User: The target is a cyclophilin TM1367-like domain-containing protein: MAQSLTHKIKLIIGGLEFQAQLNDSKTARAVWKKLPLTERGQFWGEEIYFSIPVKEPPENPLEVVDKGTLAYWPPGNAMCIFWGPTPMSHGKECRPASPVNVIGEITSDLSLLKTLTNANVTVEKVE

The starting nanobody, numbered sequentially, is: QVQLQESGGGLVQAGGSLRLSCAGSGRLSDYNALAWFRQAPGKEREFVSSIFVSLDVAVYRDSVKGRFTIARDNAANAVYLQMNSLKPEDTAVYYCAAYLSSLNSYYWGQGTQVTVSS

The predicted pose of the binder on its target:
């Protein structure tokens, strides 16, 4: 695969489609190689997390992320999707349970995430 | 609704240990996360530790990492907080909490007082 600053992906979350992209971090490249993924996720505030078959160490980990962030949580080998406050947040911030590797972002409208009733997630390449 | 009851609090000298227990009226393994929070007088309630049940991963506030251990026992339907090397700044009411993803809410216990004397 030729390198790129963006790897376009599609997220299907609770039956709704979202456009997204992965960045060029080591963790993001490891996730890319394992796509497609279909997992049963769980909500934690305005976050979904789900186990993935990727094992990566911390990579420039952040304690707070922006709305629409795709991340990898090393303790759980989990991919995470944030769109608002979590139970650990101060105010309106998106705060993971512990620092995460940022691996990408949702590029389409985030407002539909607030309407989700289940956290089933499919992650696919868009080539 | 789960009802949570903490026990094991008390007065202990700095450097000492306590083990907090939390019993639930419903099956605790049905919740997405089990946690301990604490609140000192005049301060906001703060996170101490949590287990994310499906991932079986524990996380800790930095100031307690290495000193406190969260554990659960499914057979006993309980969650514990082992607190070692206690410091006066650990003095607080400790609350057990259970998070249900479908309600985006914690259920809270009544709290148990931990007082660490210097």
């Amino acid at each position: 695969m030729a390198q790129s600053l963006t790897h376009k992906i599609k997220l299907i979350i609770g039956g709704l489609e979202f456009q997204a992209q992965l960045n060029d971090s080591k963790t993001a490249r490891a996730v890319w190689k394992k796509l497609p993924l279909t997992e049963r996720g769980q909500f934690w505030g305005e976050e979904i997390y789900f186990s993935i078959p990727v094992k990566e160490p911390p990579e420039n980990p952040l304690e707070v992320v922006d709305k629409g962030t795709l991340a990898y949580w090393p303790p759980g080998n989990a991919m995470c999707i944030f769109w608002g406050p979590t139970p650990m947040s101060h105010g309106k911030e998106c705060r993971p349970a512990s620092p995460v590797n940022v691996i990408g972002e949702i590029t389409s409208d985030l407002s539909l995430l607030k309407t989700l009733t289940n956290a089933n997630v499919t992650v696919e390449k868009v080539e | 609704q789960v009802q949570l009851q903490e026990s094991g609090g008390g007065l202990v000298q700095a450097g000492g240990s306590l083990r907090l227990s939390c019993a639930g009226s419903g099956r605790l393994s049905d919740y997405n996360a089990l946690a301990w929070f604490r609140q000192a007088p005049g301060k906001e309630r703060e996170f101490v530790s949590s287990i994310f049940v499906s991932l079986d991963v524990a996380v800790y506030r930095d100031s307690v990492k290495g000193r406190f251990t969260i554990a659960r026992d499914n057979a006993a339907n309980a969650v514990y907080l082992q607190m070692n090397s206690l410091k006066p700044e650990d003095t607080a009411v400790y609350y057990c909490a259970a998070y249900l993803s479908s309600l985006n809410s914690y259920y809270w216990g009544q709290g148990t007082q931990v007082t660490v004397s210097s």

All structures and binding effects discussed here are computed rather than measured.

How does the Y99L mutant bind compared with the starting sequence?

Advisor: It is predicted to bind about equally well, so the start remains the parent sequence. In the binder's CDR3, Y99 rests against target W44 and hydrogen-bonds to the backbone of target G45. Leucine only grazes target F43 and W44, which suggests that tyrosine's contacts bring little net benefit.

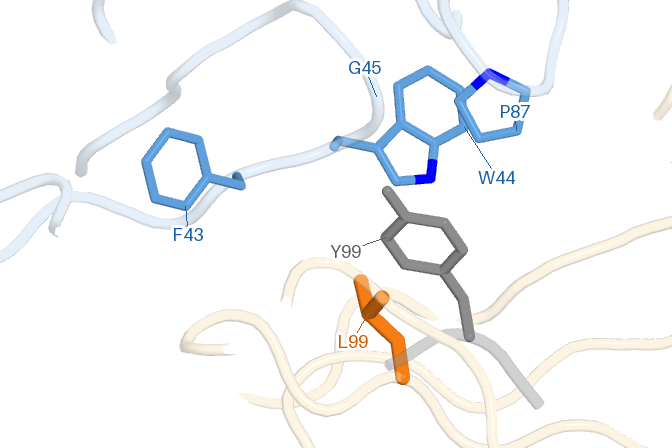
Y99L is shown near target F43, W44, G45 and P87, with the old side chain gray, the new one orange and target residues blue. Only one of the repeated predictions is pictured each time, with dashes for its possible hydrogen bonds; a bond that most other predictions lack is treated as absent in the text.

User: Does S101W leave binding unchanged?

Advisor: No, predicted binding goes down. S101 in CDR3 touches target F43 and hydrogen-bonds to its backbone. Tryptophan keeps the contact and reaches target T117 and N118, but loses the bond, while binder N104 loses its hold on target G45. The extra surface apparently cannot compensate.

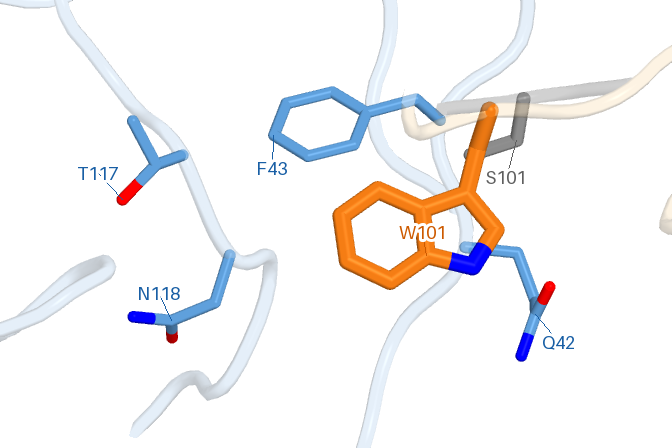
S101W is shown with target Q42, F43, T117 and N118.

User: Does V59I improve binding?

Advisor: Yes, in the predictions, and this mutant becomes the parent sequence. V59 in CDR2 lies against target W73 and A97, and isoleucine also reaches P75, while binder L55 gains contact with target S51. Binder S54, S101 and N104 lose hydrogen bonds, so better nonpolar packing seems to outweigh those losses.

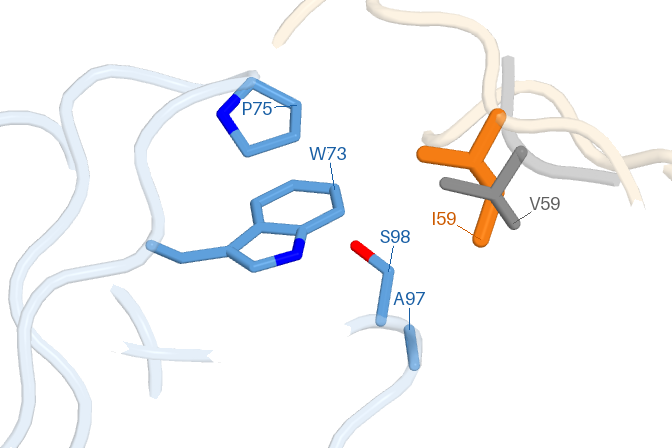
V59I is shown with target W73, P75, A97 and S98.

User: How does A33E compare with the parent sequence?

Advisor: It is predicted to bind more tightly, and the swap is kept. A33 in CDR1 has no lasting contact with the target. The longer glutamate lies against target W44 and hydrogen-bonds to it, plausibly through the indole NH.

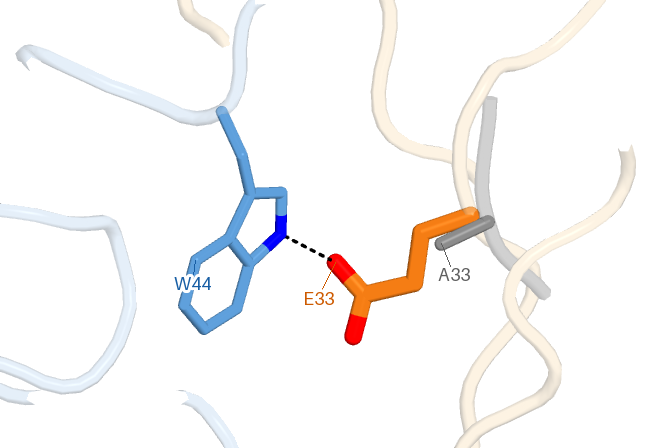
A33E is shown with target W44.

User: Does S101L leave binding unchanged?

Advisor: No, computed binding falls sharply. Serine touches target F43, whereas leucine meets R40 and Q42 instead. Binder N32 loses its hydrogen bond to target Q42, and binder L55 leaves target S51. As with tryptophan, bulk here seems to disturb other parts of the interface.

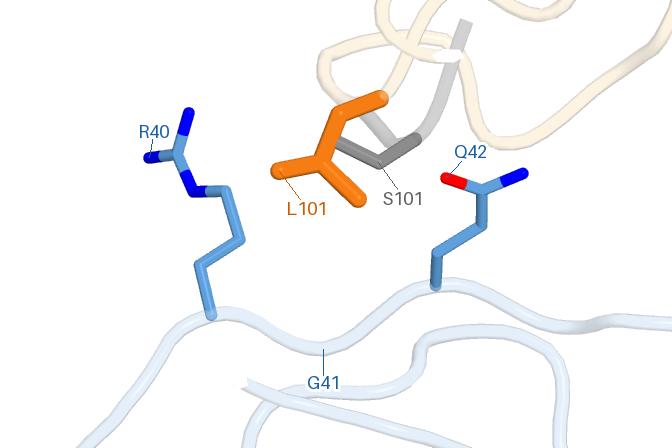
S101L is shown with target R40, G41 and Q42, with the old binder laid onto the new pose.

User: Does L55N improve binding?

Advisor: No, it makes predicted binding worse. L55 in CDR2 nestles against target Y49, S51 and W73, while asparagine only brushes W73 and G76. Binder S101 and N104 regain hydrogen bonds to the target backbone, though binder N32 loses its bond to target Q42. A polar amide probably suits this aromatic patch less than leucine does.

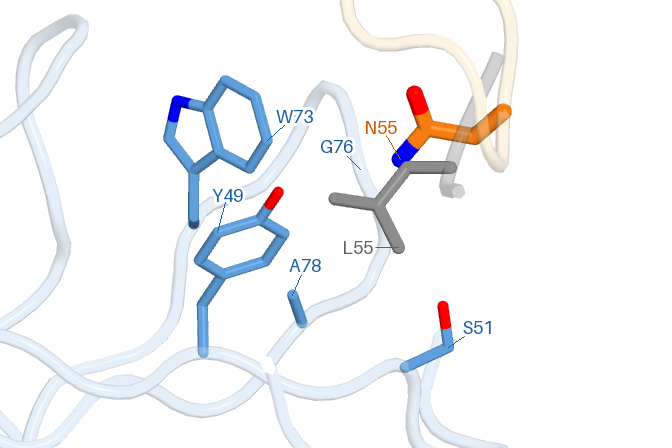
L55N is shown with target Y49, S51, W73, G76 and A78.

User: How does the S54G mutant bind relative to the parent sequence?

Advisor: It is expected to bind much the same, and the swap is not kept. S54 in CDR2 leans on target Q42, which glycine hardly reaches, so that contact appears to matter little.

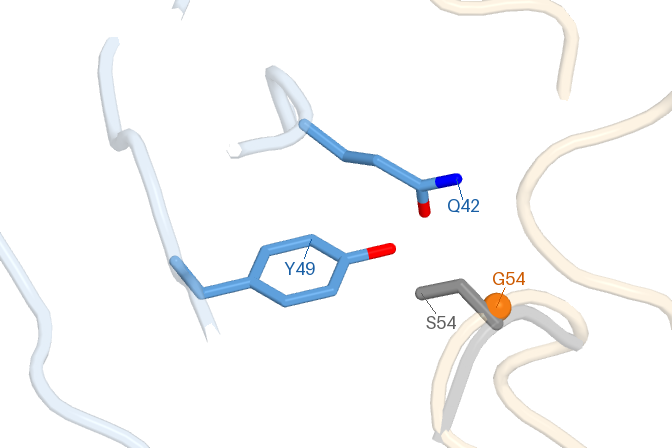
S54G is shown with target Q42 and Y49.

User: Is binding unchanged by F52L?

Advisor: No, modelled binding drops steeply. F52 in CDR2 sits among target W44, Y49, W73 and A97, and leucine keeps only Y49 and W73. Binder Y99 and S101 also lose contacts, although binder N32 and S54 gain some with target Q42. The broad phenyl ring is probably needed to span this aromatic cluster.

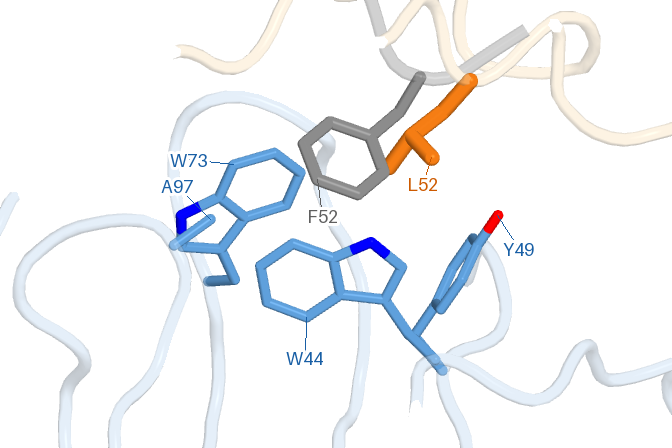
F52L is shown with target W44, Y49, W73 and A97.

User: Does I59F improve binding?

Advisor: No, it makes predicted binding far worse. Both side chains touch target W73 and A97, and binder L55 even gains target A78, so the contacts do not explain the drop. A rigid ring may fit poorly where a branched aliphatic chain sits well.

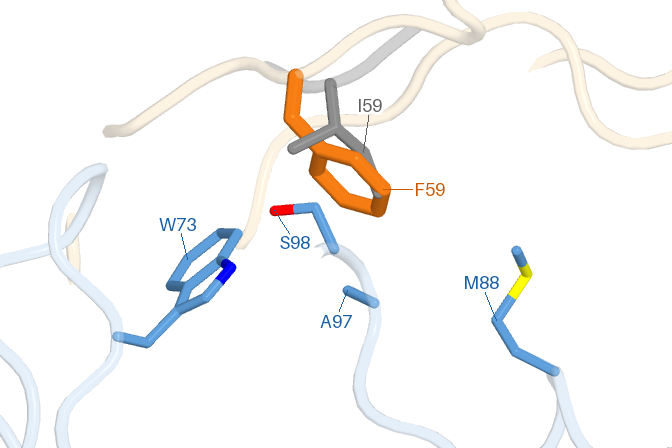
I59F is shown with target W73, M88, A97 and S98.

User: Describe how E33Q binds compared with the parent sequence.

Advisor: Its computed binding is about the same, and E33 stays. Glutamine keeps both the contact and the hydrogen bond with target W44, suggesting that the charge is dispensable in this sequence.

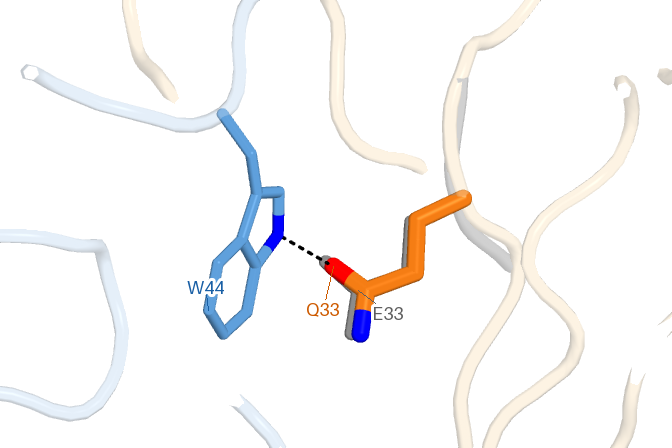
E33Q is shown with target W44.

User: Does Y99H leave binding unchanged?

Advisor: No, predicted binding goes up, and H99 joins the parent sequence. Histidine stays against target W44, giving up tyrosine's contact with target P87 and its bond to the G45 backbone. Binder N32 now rests on target Q42 and trades its hydrogen bond there for one to target Y49, while binder S101 stops leaning on target F43. Since leucine brings no gain in the starting sequence, the benefit may come from a smaller ring that still reaches W44 and lets its neighbours resettle.

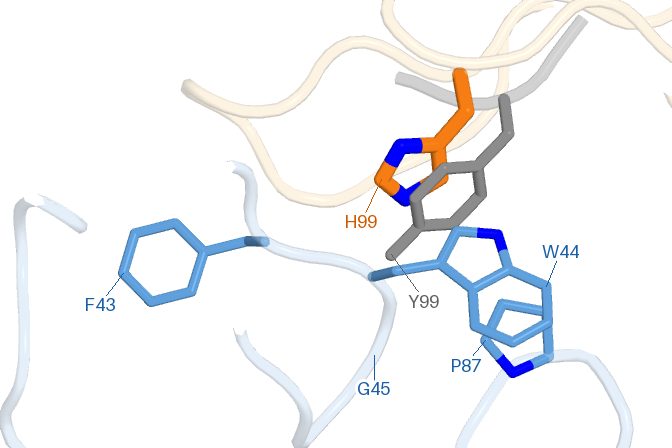
Y99H is shown with target F43, W44, G45 and P87.

User: Does V57L improve binding?

Advisor: No, modelled binding is worse. Either side chain at this CDR2 position touches target W73 and P75. However, binder L55 leaves target Y49, and binder N32 exchanges its bonds to target F43 and Y49 for one to Q42. Binder D62 also comes near the like-charged target E63. Leucine's longer reach may nudge the binder into a less favorable position.

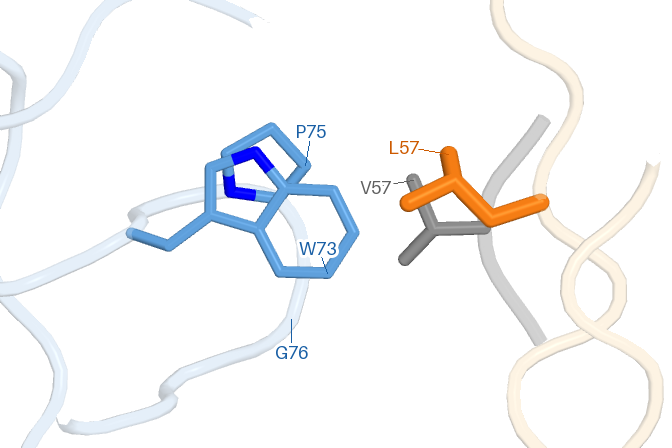
V57L is shown with target W73, P75 and G76.

User: How does S101A compare with the parent sequence?

Advisor: It is predicted to bind more weakly. In the current parent sequence, S101 touches target Q42 and hydrogen-bonds to both Q42 and the F43 backbone. Alanine keeps the contact but neither bond, and binder N32 no longer rests on Q42. This points to a role for the hydroxyl beyond small size.

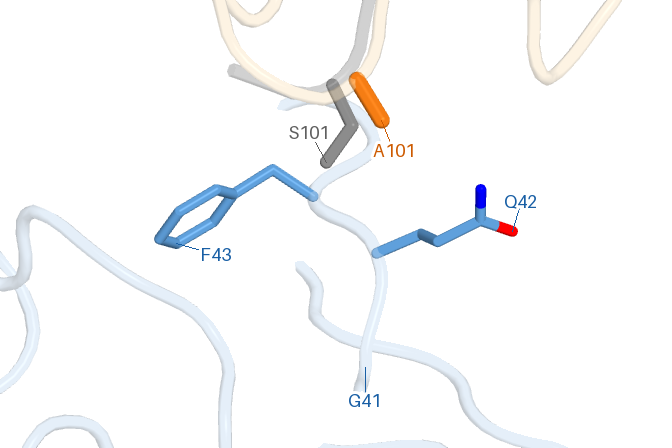
S101A is shown with target G41, Q42 and F43.

User: Does S101G leave binding unchanged?

Advisor: No, computed binding goes down. Glycine makes a main-chain hydrogen bond to the backbone of target F43 but loses serine's interactions with Q42. Binder N32 also trades its bonds to target F43 and Y49 for one to Q42. New contacts from binder F47 and I59 apparently cannot make up for the missing hydroxyl.

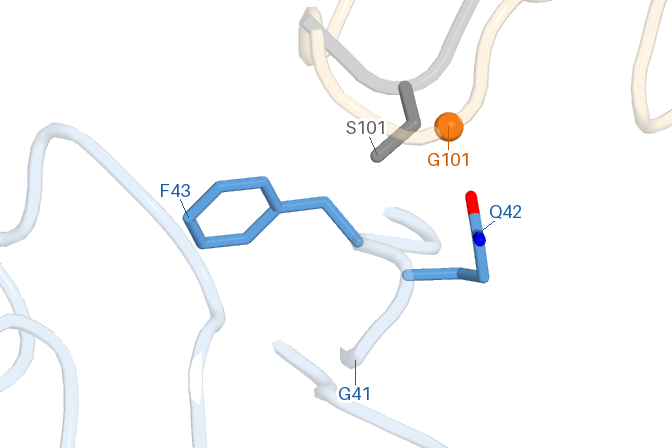
S101G is shown with target G41, Q42 and F43.

User: Does E33Q improve binding now that H99 is present?

Advisor: No, it makes predicted binding worse. Glutamine still touches target W44 but loses the hydrogen bond, and binder Y106 bonds to W44 instead. Binder N32 loses its bonds to target F43 and Y49, and target Q42 bonds to binder N32 and S54 in place of S101. A swap that is neutral alongside Y99 can thus be costly alongside H99, perhaps because this arrangement depends more on glutamate.

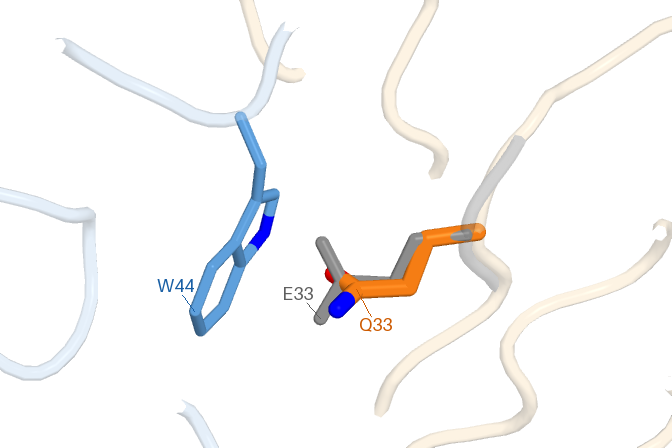
E33Q is shown with target W44.

User: Which sequence is best overall?

Advisor: The one carrying A33E, V59I and Y99H, which is predicted to bind far better than the start and has a confidently modelled interface: QVQLQESGGGLVQAGGSLRLSCAGSGRLSDYNELAWFRQAPGKEREFVSSIFVSLDVAIYRDSVKGRFTIARDNAANAVYLQMNSLKPEDTAVYYCAAHLSSLNSYYWGQGTQVTVSS

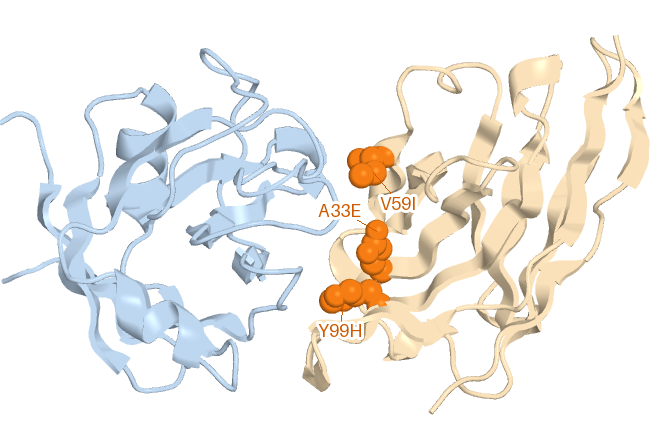
The final complex shows the target in pale blue and the binder in pale orange, with side chains that differ from the start as orange spheres.

User: What does this target want from a binder?

Advisor: The predictions favor a closely fitted hydrophobic CDR2 over target W44, Y49, W73, P75 and A97. On the binder, that means an aromatic F52, a nonpolar L55, a compact V57 and an isoleucine at 59.

Along the target loop from Q42 to G45, they favor polar partners. Binder E33 hydrogen-bonds to target W44, which also meets the small ring of binder H99, while binder S101 offers a hydroxyl to target Q42 and F43. Binder N32 and N104 add hydrogen bonds, and binder F47 and Y106 touch target M88 and P87 respectively, though no swap tests those positions.

Binder position 54 appears to tolerate glycine. The predictions argue against enlarging S101 or removing its hydroxyl, losing the ring at 52, making 55 polar, adding bulk beyond V57 or I59, and replacing E33 with glutamine once H99 is present.